User: The target is a putative lipoprotein from Staphylococcaceae.

Target sequence: MKKWCVLLLSIMFLLAACGQKYDTEINEVTKLEKADRDNSKKVDRKNSNFYVYEGGNVIVMSYQSLAGGTSIRSHLYKKNETTDKYEEDRNINAKKYMKNNEPDYKEENLKE

Starting antibody Fv: VH: EVTLKESGPALVKPTQTLTLTCTFSGFSLSTSNVGVGWIRQPPGKALEWLANIYSDDEKVYNPSLKNRLTISKDTSKNQVVLTMTNMDPVDTATYYCARTYFSTYHVWGQGTMVTVSS VL: DIQMTQSPSSLSASVGDRVTITCLASEDIIEYLAWYQQKPGKAPKLLIYAADILQSGVPSRFSGSGSGTDYTLTISSLQPEDFATYYCQQMFYRNRTFGGGTKVEIK

Structure prediction before any mutation:
């Protein structure tokens, strides 16, 4: 069995593991942001982008402004290391953070 | 050591405006996710949250009291100020300020009793 | 608007008893819940946050549990200093809501 077959299996295994790492965290952040927007049905996972940093310690959620137009809103959530629960950190500019940092994982559902 | 202390009048007449000051030490209201909140408790009754102010100057108010409340901060003085308009005898309570971090109130002032009466 | 319903409103117990207090949220709050203890004439004291994490310095006889809408504070063996009123508080919405309180009295 050739080195190529072993390499391909290793890549597939890593991709499958990565594809499930942040599902719970992304769902939690989505629920928190939705609650902060008066439970708006327009704020949901399928209409948002997610960028995960620092092994899950930081998640940025981006979605189209509820007021309409082309504006994208970005909100940065930090994990409390003791509880593993998230809270928005409004003192950090989310778009500047994204520009200056490279995500560990991303899920992009917004249409271009 | 983190401490908070409430100050303001002990007696207020109906329709007057209450102004309460929370003076704190041992932390700065410039740290991420840190805020100061106000909670009141009528004698023998449950706790009622009034308002929070955060390091980024975001303000959150109890929806049922929103039109009567104003919260502000002076970071250089380590103070948070709560103003409540149109006081009524039902507003008689002990008023607490407390440090909030990750949505809990882990350090509280001793509270100040405010009586509203003619 | 989220409602936090505590039960019972009061209870009587003896030293050594196991005490259970419940808090029902009108919506799923995904374990974003805190518990406070308050003694007469004193400010509340944080006991538990994130449903089940003990605050530093809180005795291990206190525990929290629950998920979704249903949460429980348990005192495994009631001590004389535990006679107090207990409040839950949801940590999920930024506009905070406390429960109505549960007064624990000596029998």
């Amino acid at each position: 069995m050739k080195k190529w077959c072993v390499l391909l299996l290793s890549i597939m295994f890593l991709l499958a593991a990565c594809g499930q790492k942040y599902d719970t965290e992304i769902n939690e952040v989505t629920k928190l942001e939705k609650a902060d927007r008066d439970n708006s049905k327009k704020v949901d996972r399928k209409n948002s982008n997610f960028y995960v940093y620092e092994g899950g310690n930081v998640i940025v959620m981006s979605y189209q402004s509820l007021a309409g137009g082309t504006s994208i809103r970005s909100h940065l959530y930090k994990k409390n290391e003791t509880t593993d629960k998230y809270e928005e950190d409004r003192n950090i500019n989310a778009k500047k953070y994204m520009k200056n940092n490279e995500p560990d994982y991303k899920e992009e559902n917004l249409k271009e | 050591e983190v401490t908070l202390k409430e100050s303001g009048p002990a007696l207020v007449k109906p329709t007057q405006t209450l102004t309460l000051t929370c003076t704190f030490s041992g932390f700065s209201l410039s740290t991420s996710n840190v805020g100061v909140g106000w909670i009141r408790q009528p004698p023998g009754k449950a706790l009622e949250w009034l308002a929070n102010i955060y390091s980024d100057d975001e303000k959150v108010y109890n929806p049922s009291l929103k039109n009567r409340l104003t919260i502000s901060k002076d970071t250089s003085k380590n103070q948070v100020v709560l103003t409540m308009t149109n006081m009524d005898p039902v507003d008689t309570a002990t008023y607490y300020c407390a440090r909030t971090y990750f949505s809990t109130y882990h350090v509280w002032g001793q509270g100040t009793m405010v009586t509203v009466s003619s | 608007d989220i409602q936090m319903t505590q039960s019972p409103s009061s209870l009587s117990a003896s030293v050594g008893d196991r005490v259970t207090i419940t808090c029902l949220a009108s919506e799923d709050i995904i374990e974003y819940l805190a518990w406070y203890q308050q003694k007469p004439g004193k400010a509340p004291k944080l006991l538990i946050y994130a449903a089940d994490i003990l605050q530093s310095g809180v005795p291990s006889r206190f525990s929290g549990s629950g998920s979704g809408t249903d949460y429980t504070l348990t005192i495994s063996s009631l001590q004389p200093e535990d006679f107090a009123t207990y409040y839950c508080q949801q940590m999920f919405y930024r506009n905070r809501t406390f429960g109505g309180g549960t007064k624990v009295e000596i029998k």

Advisor: All structures and binding effects discussed here are computed predictions, not measurements.

User: Numbering each chain sequentially, what does heavy N33Q + light F92S do?

Advisor: Heavy N33 rests against target D89, and light F92 covers target K31, L32 and A35. Predicted affinity is lower than for the starting design. The mutant has no reliable pose to inspect. Serine probably covers that helical patch poorly, though the longer glutamine may also contribute.

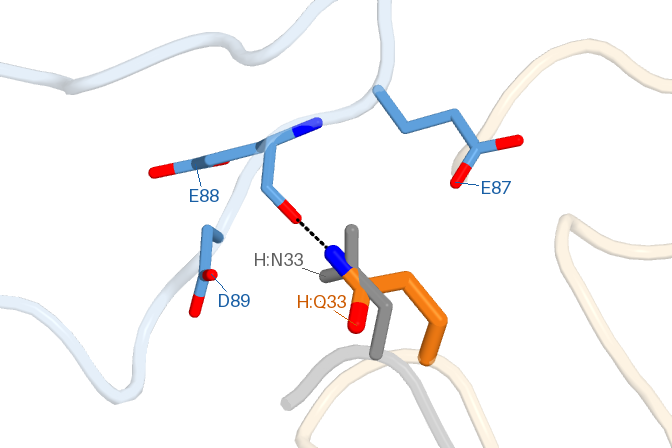
Heavy N33Q near target E87, E88 and D89, with the old side chain gray, the new one orange and target residues blue. Each close-up shows one of several predicted models, with close polar atoms joined by dashes; the discussion ignores those that don't recur across predictions.

User: What about heavy F102S + heavy S103R + light I53V?

Advisor: Heavy F102 lies against target N80 and E87, with a backbone hydrogen bond to E87. Heavy S103 grazes target E87, and light I53 grazes target T82 and T83. The modelled interface improves, making this the best design so far.

Heavy S102 keeps the backbone bond, which suggests the ring is dispensable. Heavy R103 brushes target L32, Y86 and E87, and light V53 settles onto target T83. No single change can take the credit.

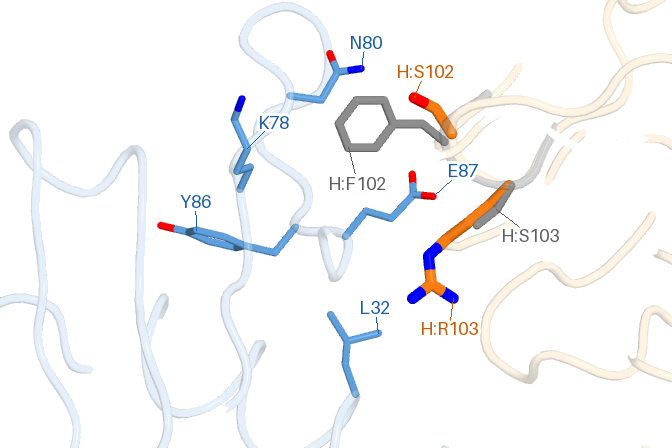
Heavy F102S + heavy S103R among target L32, N80, Y86 and E87.

User: Building on that, how does light D28I + light Y93L fare?

Advisor: Light D28 has no lasting contact, while light Y93 touches target A35 and hydrogen-bonds to target N39. Predicted binding is greatly reduced. The mutant cannot be placed with confidence, but leucine may be a poor substitute for a flat aromatic ring here.

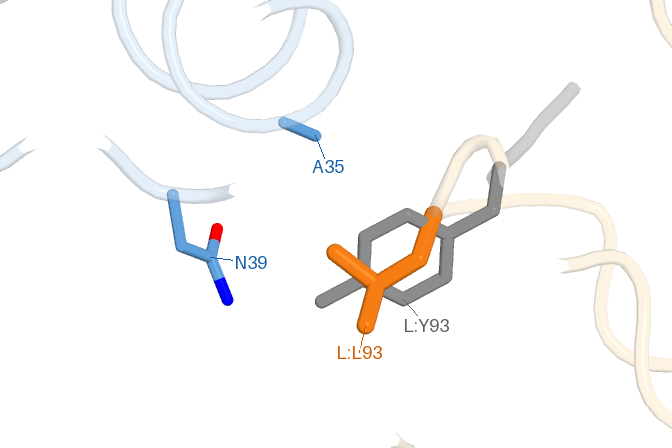
Light Y93L beside target A35 and N39.

User: And heavy S32N + heavy N33R?

Advisor: These CDR-H1 residues lie against target N91 and D89, respectively. The pair is predicted to destabilize the complex severely, and no dependable pose emerges. Arginine might seem a natural partner for aspartate, but two larger side chains may not fit against this target loop.

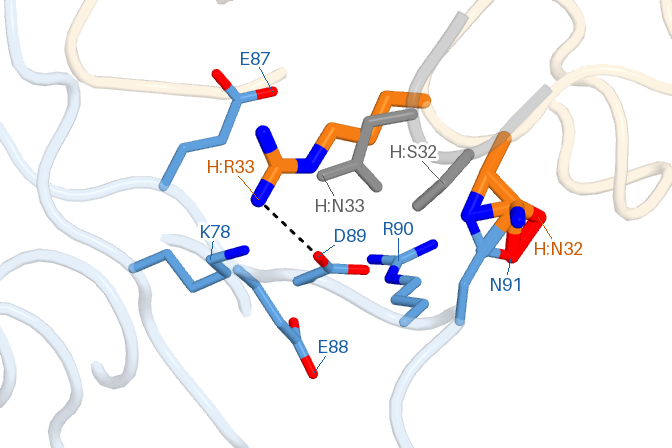
Heavy S32N + heavy N33R near target D89, R90 and N91.

User: What happens with heavy Y54V + light Y32T + light Y93D?

Advisor: Heavy Y54 makes no consistent contact. Light Y32 nestles against target E28, L32 and K85, hydrogen-bonding to target E28 and the Y86 backbone, while light Y93 meets target A35 and N39. Predicted affinity is far lower. The new contacts are uncertain, but replacing two interface rings with small polar side chains plausibly removes much of the packing.

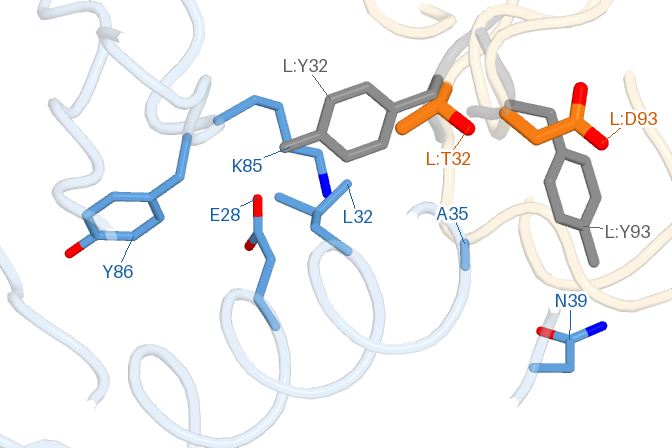
Light Y32T + light Y93D laid onto the earlier design's pose, near target E28, L32, N39 and K85.

User: How about heavy E58L + light I30D + light Y32W?

Advisor: Heavy E58 forms a salt bridge with target R90. Light I30 touches target K31 and makes a backbone hydrogen bond to target K85, beside the site light Y32 fills. The modelled interface deteriorates sharply, leaving no trustworthy pose. The lost charge pair, the new carboxylate or the bulkier ring could each be responsible.

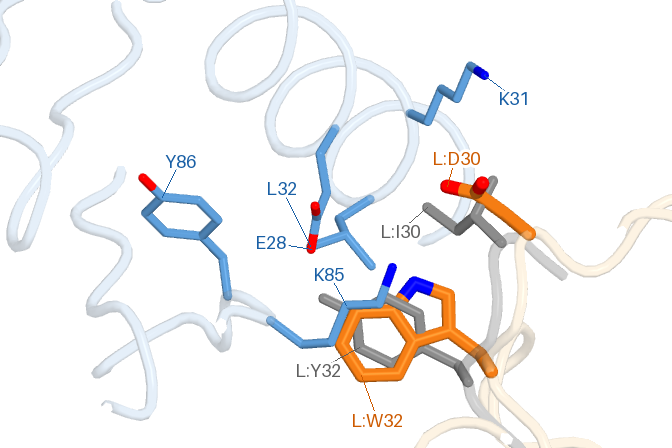
Light I30D + light Y32W laid onto the earlier design's pose, near target E28, K31, L32 and K85.

User: What does light Y32I + light R94Q do?

Advisor: Light Y32 hydrogen-bonds to target E28 and Y86. Light R94 lies against target D36, close to the like-charged target R90. Predicted binding is much reduced, and the geometry is unresolved. Any relief of repulsion is apparently outweighed, perhaps because isoleucine lacks both the ring and the hydroxyl of tyrosine.

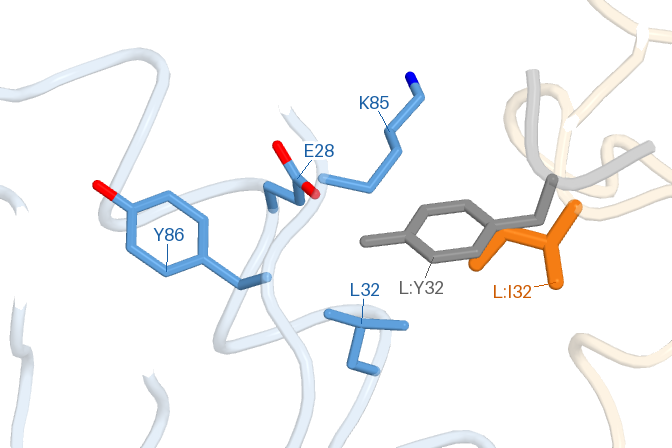
Light Y32I among target E28, L32, K85 and Y86.

User: And heavy Y54K + light F92T?

Advisor: Heavy Y54 has no regular partner, whereas light F92 spans target K31, L32 and A35. This mutant has far lower predicted affinity and no credible pose. Like serine, threonine may be too small and polar for that patch, although neither change appears alone.

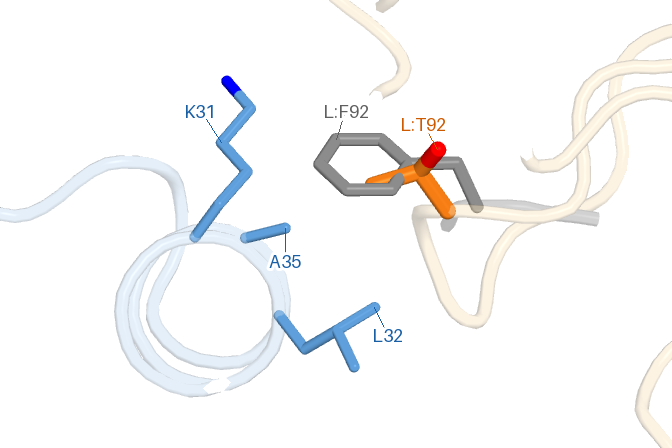
Light F92T facing target K31, L32 and A35.

User: What comes of heavy D56W + heavy E58D?

Advisor: Both original CDR-H2 residues form salt bridges with target R90. The changes are predicted to stabilize the complex, and both enter the best design so far.

Heavy W56 lies against target R90, while heavy D58 has no steady partner. Heavy N33 and light R94 gain hydrogen bonds to the backbones of target R90 and D36, respectively, and light R94 no longer sits near target R90. Tryptophan's broad ring suits arginine's flat, charged end, which may help offset the lost bridges.

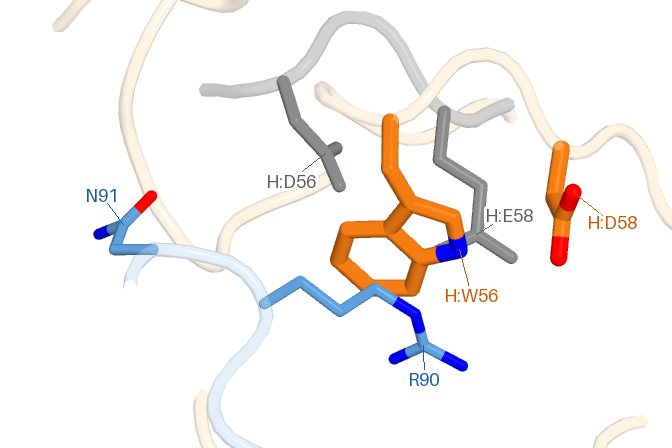
Heavy D56W + heavy E58D beside target R90 and N91.

User: From there, what about light E31G + light Y93F?

Advisor: Light E31 makes a salt bridge with target K85. Light Y93 contacts target A35 and N39, hydrogen-bonding to the latter. Predicted affinity is much higher, so this becomes the best design so far.

Light G31 only skims target K85, and light F93 rests on target N39. Light A50 now reaches target K85, and light R94 gains a salt bridge with target D38. Trimming these side chains may let the light chain seat better, though their separate effects are unknown.

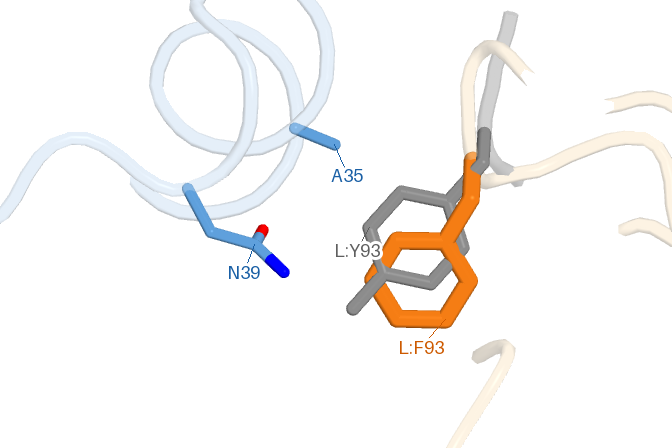
Light Y93F next to target A35 and N39.

User: How does heavy R103Q + light F92I compare?

Advisor: Heavy R103 by now forms a salt bridge with target D36, and light F92 still covers target K31, L32 and A35. The modelled interface deteriorates greatly. Light I92 touches the same residues, but heavy Q103 disengages and light R94 loses its bridge to target D38. Lost charge pairing is a likely cause, although the missing ring may matter too.

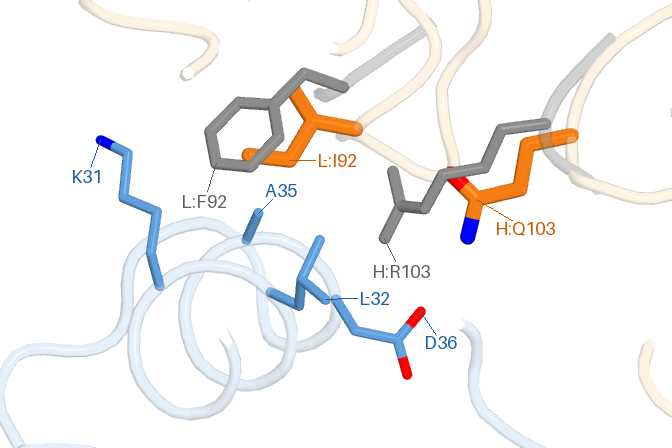
Heavy R103Q + light F92I with target K31, L32, A35 and D36.

User: What about heavy W56N + light R94K?

Advisor: Heavy W56 leans on target R90. Light R94 contacts target D36 and D38, forming a salt bridge with the latter. Predicted binding is sharply reduced, with no clear pose. Lysine preserves the charge, so the loss may reflect side-chain size and shape at either position.

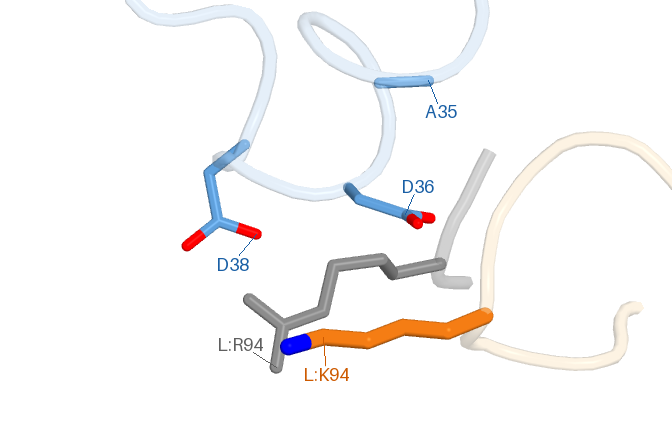
Light R94K near target A35, D36 and D38.

User: And heavy V60A + light R94K?

Advisor: Heavy V60 has no persistent contact, and light R94 engages target D36 and D38. Predicted affinity is lower. Yet light K94 keeps the salt bridge and hydrogen-bonds to the target D36 backbone, while heavy A60 stays uninvolved. The contacts do not readily explain the decline.

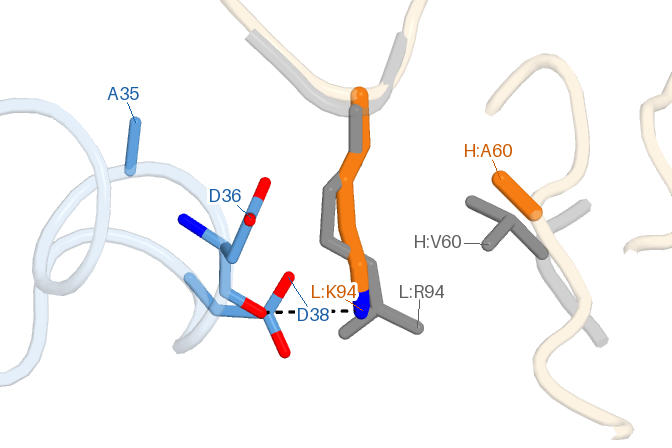
Heavy V60A + light R94K, shown with target A35, D36 and D38.

User: What does heavy G35A + light Y49M do?

Advisor: Heavy G35 has no steady target partner, and light Y49, a framework residue, sits against target T83. The pair is predicted to destabilize the complex.

Light M49 retains that contact and heavy A35 adds none. Elsewhere, hydrogen bonds from heavy N33 to target D89 and R90 and from heavy S102 to target E87 give way to other polar contacts. The added methyl might shift the heavy-chain loops.

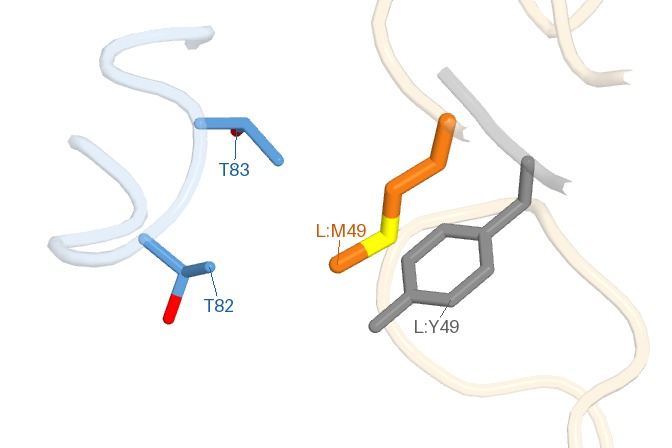
Light Y49M beside target T82 and T83.

User: How does heavy V34M + heavy W56N fare?

Advisor: Of the two, only heavy W56 steadily touches the target, at R90. Predicted affinity is far lower. Heavy M34 adds no contact and heavy N56 still meets target R90, but heavy N33 loses its bond to that residue's backbone, and light F93 leaves target N39. Heavy D58 gains a salt bridge with target R90, which apparently cannot replace the large ring.

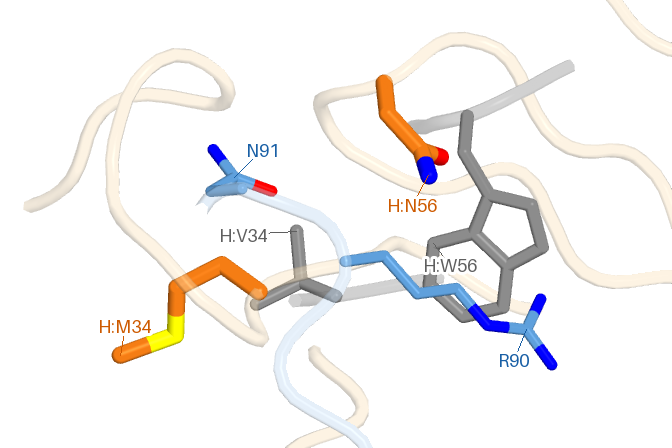
Heavy V34M + heavy W56N, shown with target R90 and N91.

User: What about heavy W56N + heavy Y105F + light R94K?

Advisor: Heavy W56 meets target R90, light R94 meets target D36 and D38, and heavy Y105 has no regular partner. The modelled interface deteriorates severely.

Heavy N56 touches target R90 and bonds to its backbone, heavy F105 stays unengaged, and light K94 keeps only the bridge to target D38. Light F93 again leaves target N39. New polar contacts seem not to repay the lost packing.

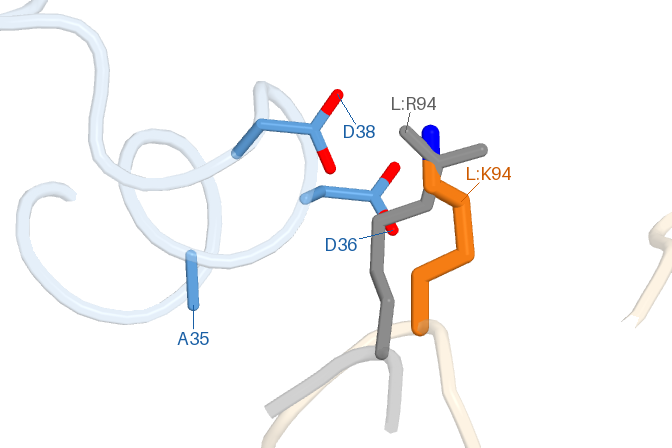
Light R94K alongside target A35, D36 and D38.

User: And light Y49M + light R94K?

Advisor: Light Y49 rests on target T83, and light R94 on target D36 and D38. Predicted binding is greatly reduced. Light M49 holds its contact, but light K94 scarcely reaches either aspartate, and light F93 slips off target N39. Lysine may hold this acidic patch less reliably than arginine's broader guanidinium group.

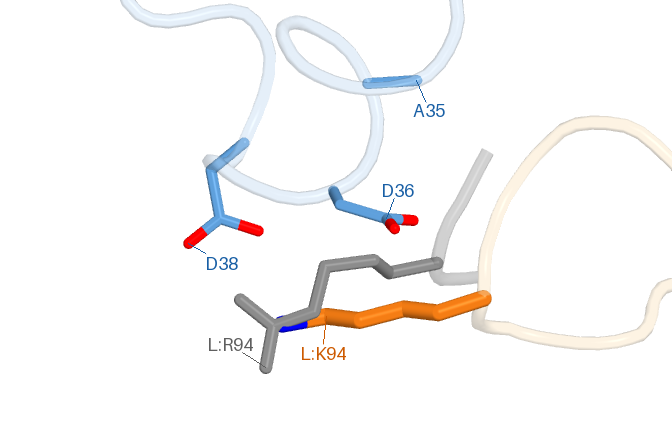
Light R94K with target A35, D36 and D38.

User: What happens with heavy R103W + light R94H?

Advisor: These arginines form salt bridges with target D36 and D38, respectively. Replacing them is predicted to destabilize the complex strongly. No convincing pose results, but neutral tryptophan and mostly uncharged histidine would be expected to forfeit both bridges.

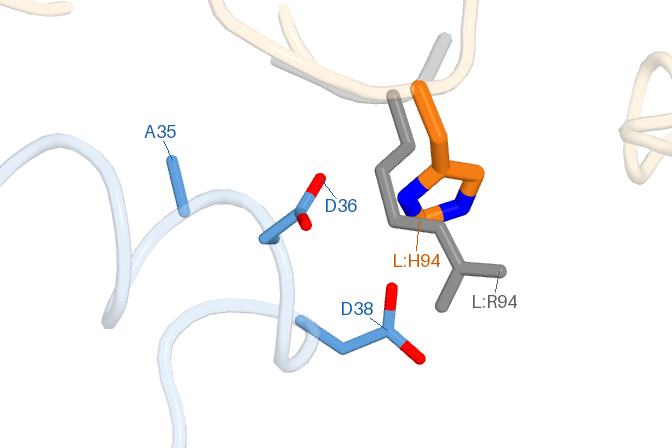
Light R94H near target A35, D36 and D38.

User: Which design is best overall?

Advisor: It carries heavy D56W + E58D + F102S + S103R and light E31G + I53V + Y93F. Its predicted affinity is far higher than the starting design's, with moderate confidence in the modelled interface.

Its sequence: VH: EVTLKESGPALVKPTQTLTLTCTFSGFSLSTSNVGVGWIRQPPGKALEWLANIYSWDDKVYNPSLKNRLTISKDTSKNQVVLTMTNMDPVDTATYYCARTYSRTYHVWGQGTMVTVSS VL: DIQMTQSPSSLSASVGDRVTITCLASEDIIGYLAWYQQKPGKAPKLLIYAADVLQSGVPSRFSGSGSGTDYTLTISSLQPEDFATYYCQQMFFRNRTFGGGTKVEIK

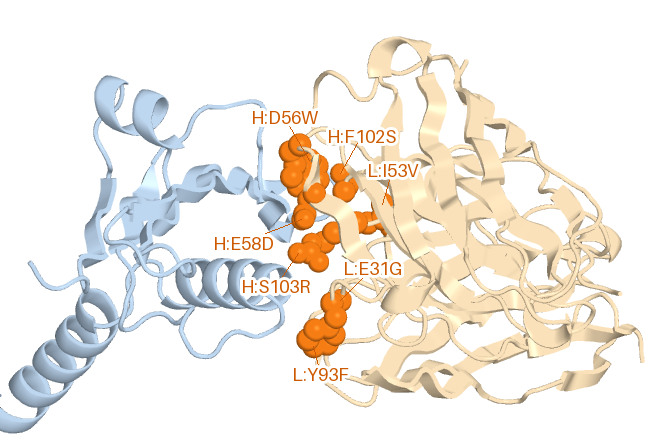
The whole final complex, with the target pale blue, the binder pale orange and side chains that differ from the start as orange spheres.

User: What does this target want from a binder?

Advisor: The predictions favor aromatic packing: light Y32 against target L32 and K85, light F92 across target K31, L32 and A35, light F93 on target N39, and heavy W56 on target R90. They also favor arginines at heavy 103 and light 94, paired with target D36 and D38. Compact polar residues, heavy N33 and S102, supply hydrogen bonds to target D89 and E87, while light Y49, A50 and V53 surround target T83.

They disfavor replacing those aromatics with small or aliphatic residues, enlarging heavy N33, and swapping out either arginine, even for lysine at light 94. Salt bridges to target K85 and R90 appear dispensable. Because every mutant combines changes, these preferences for individual positions remain inferences.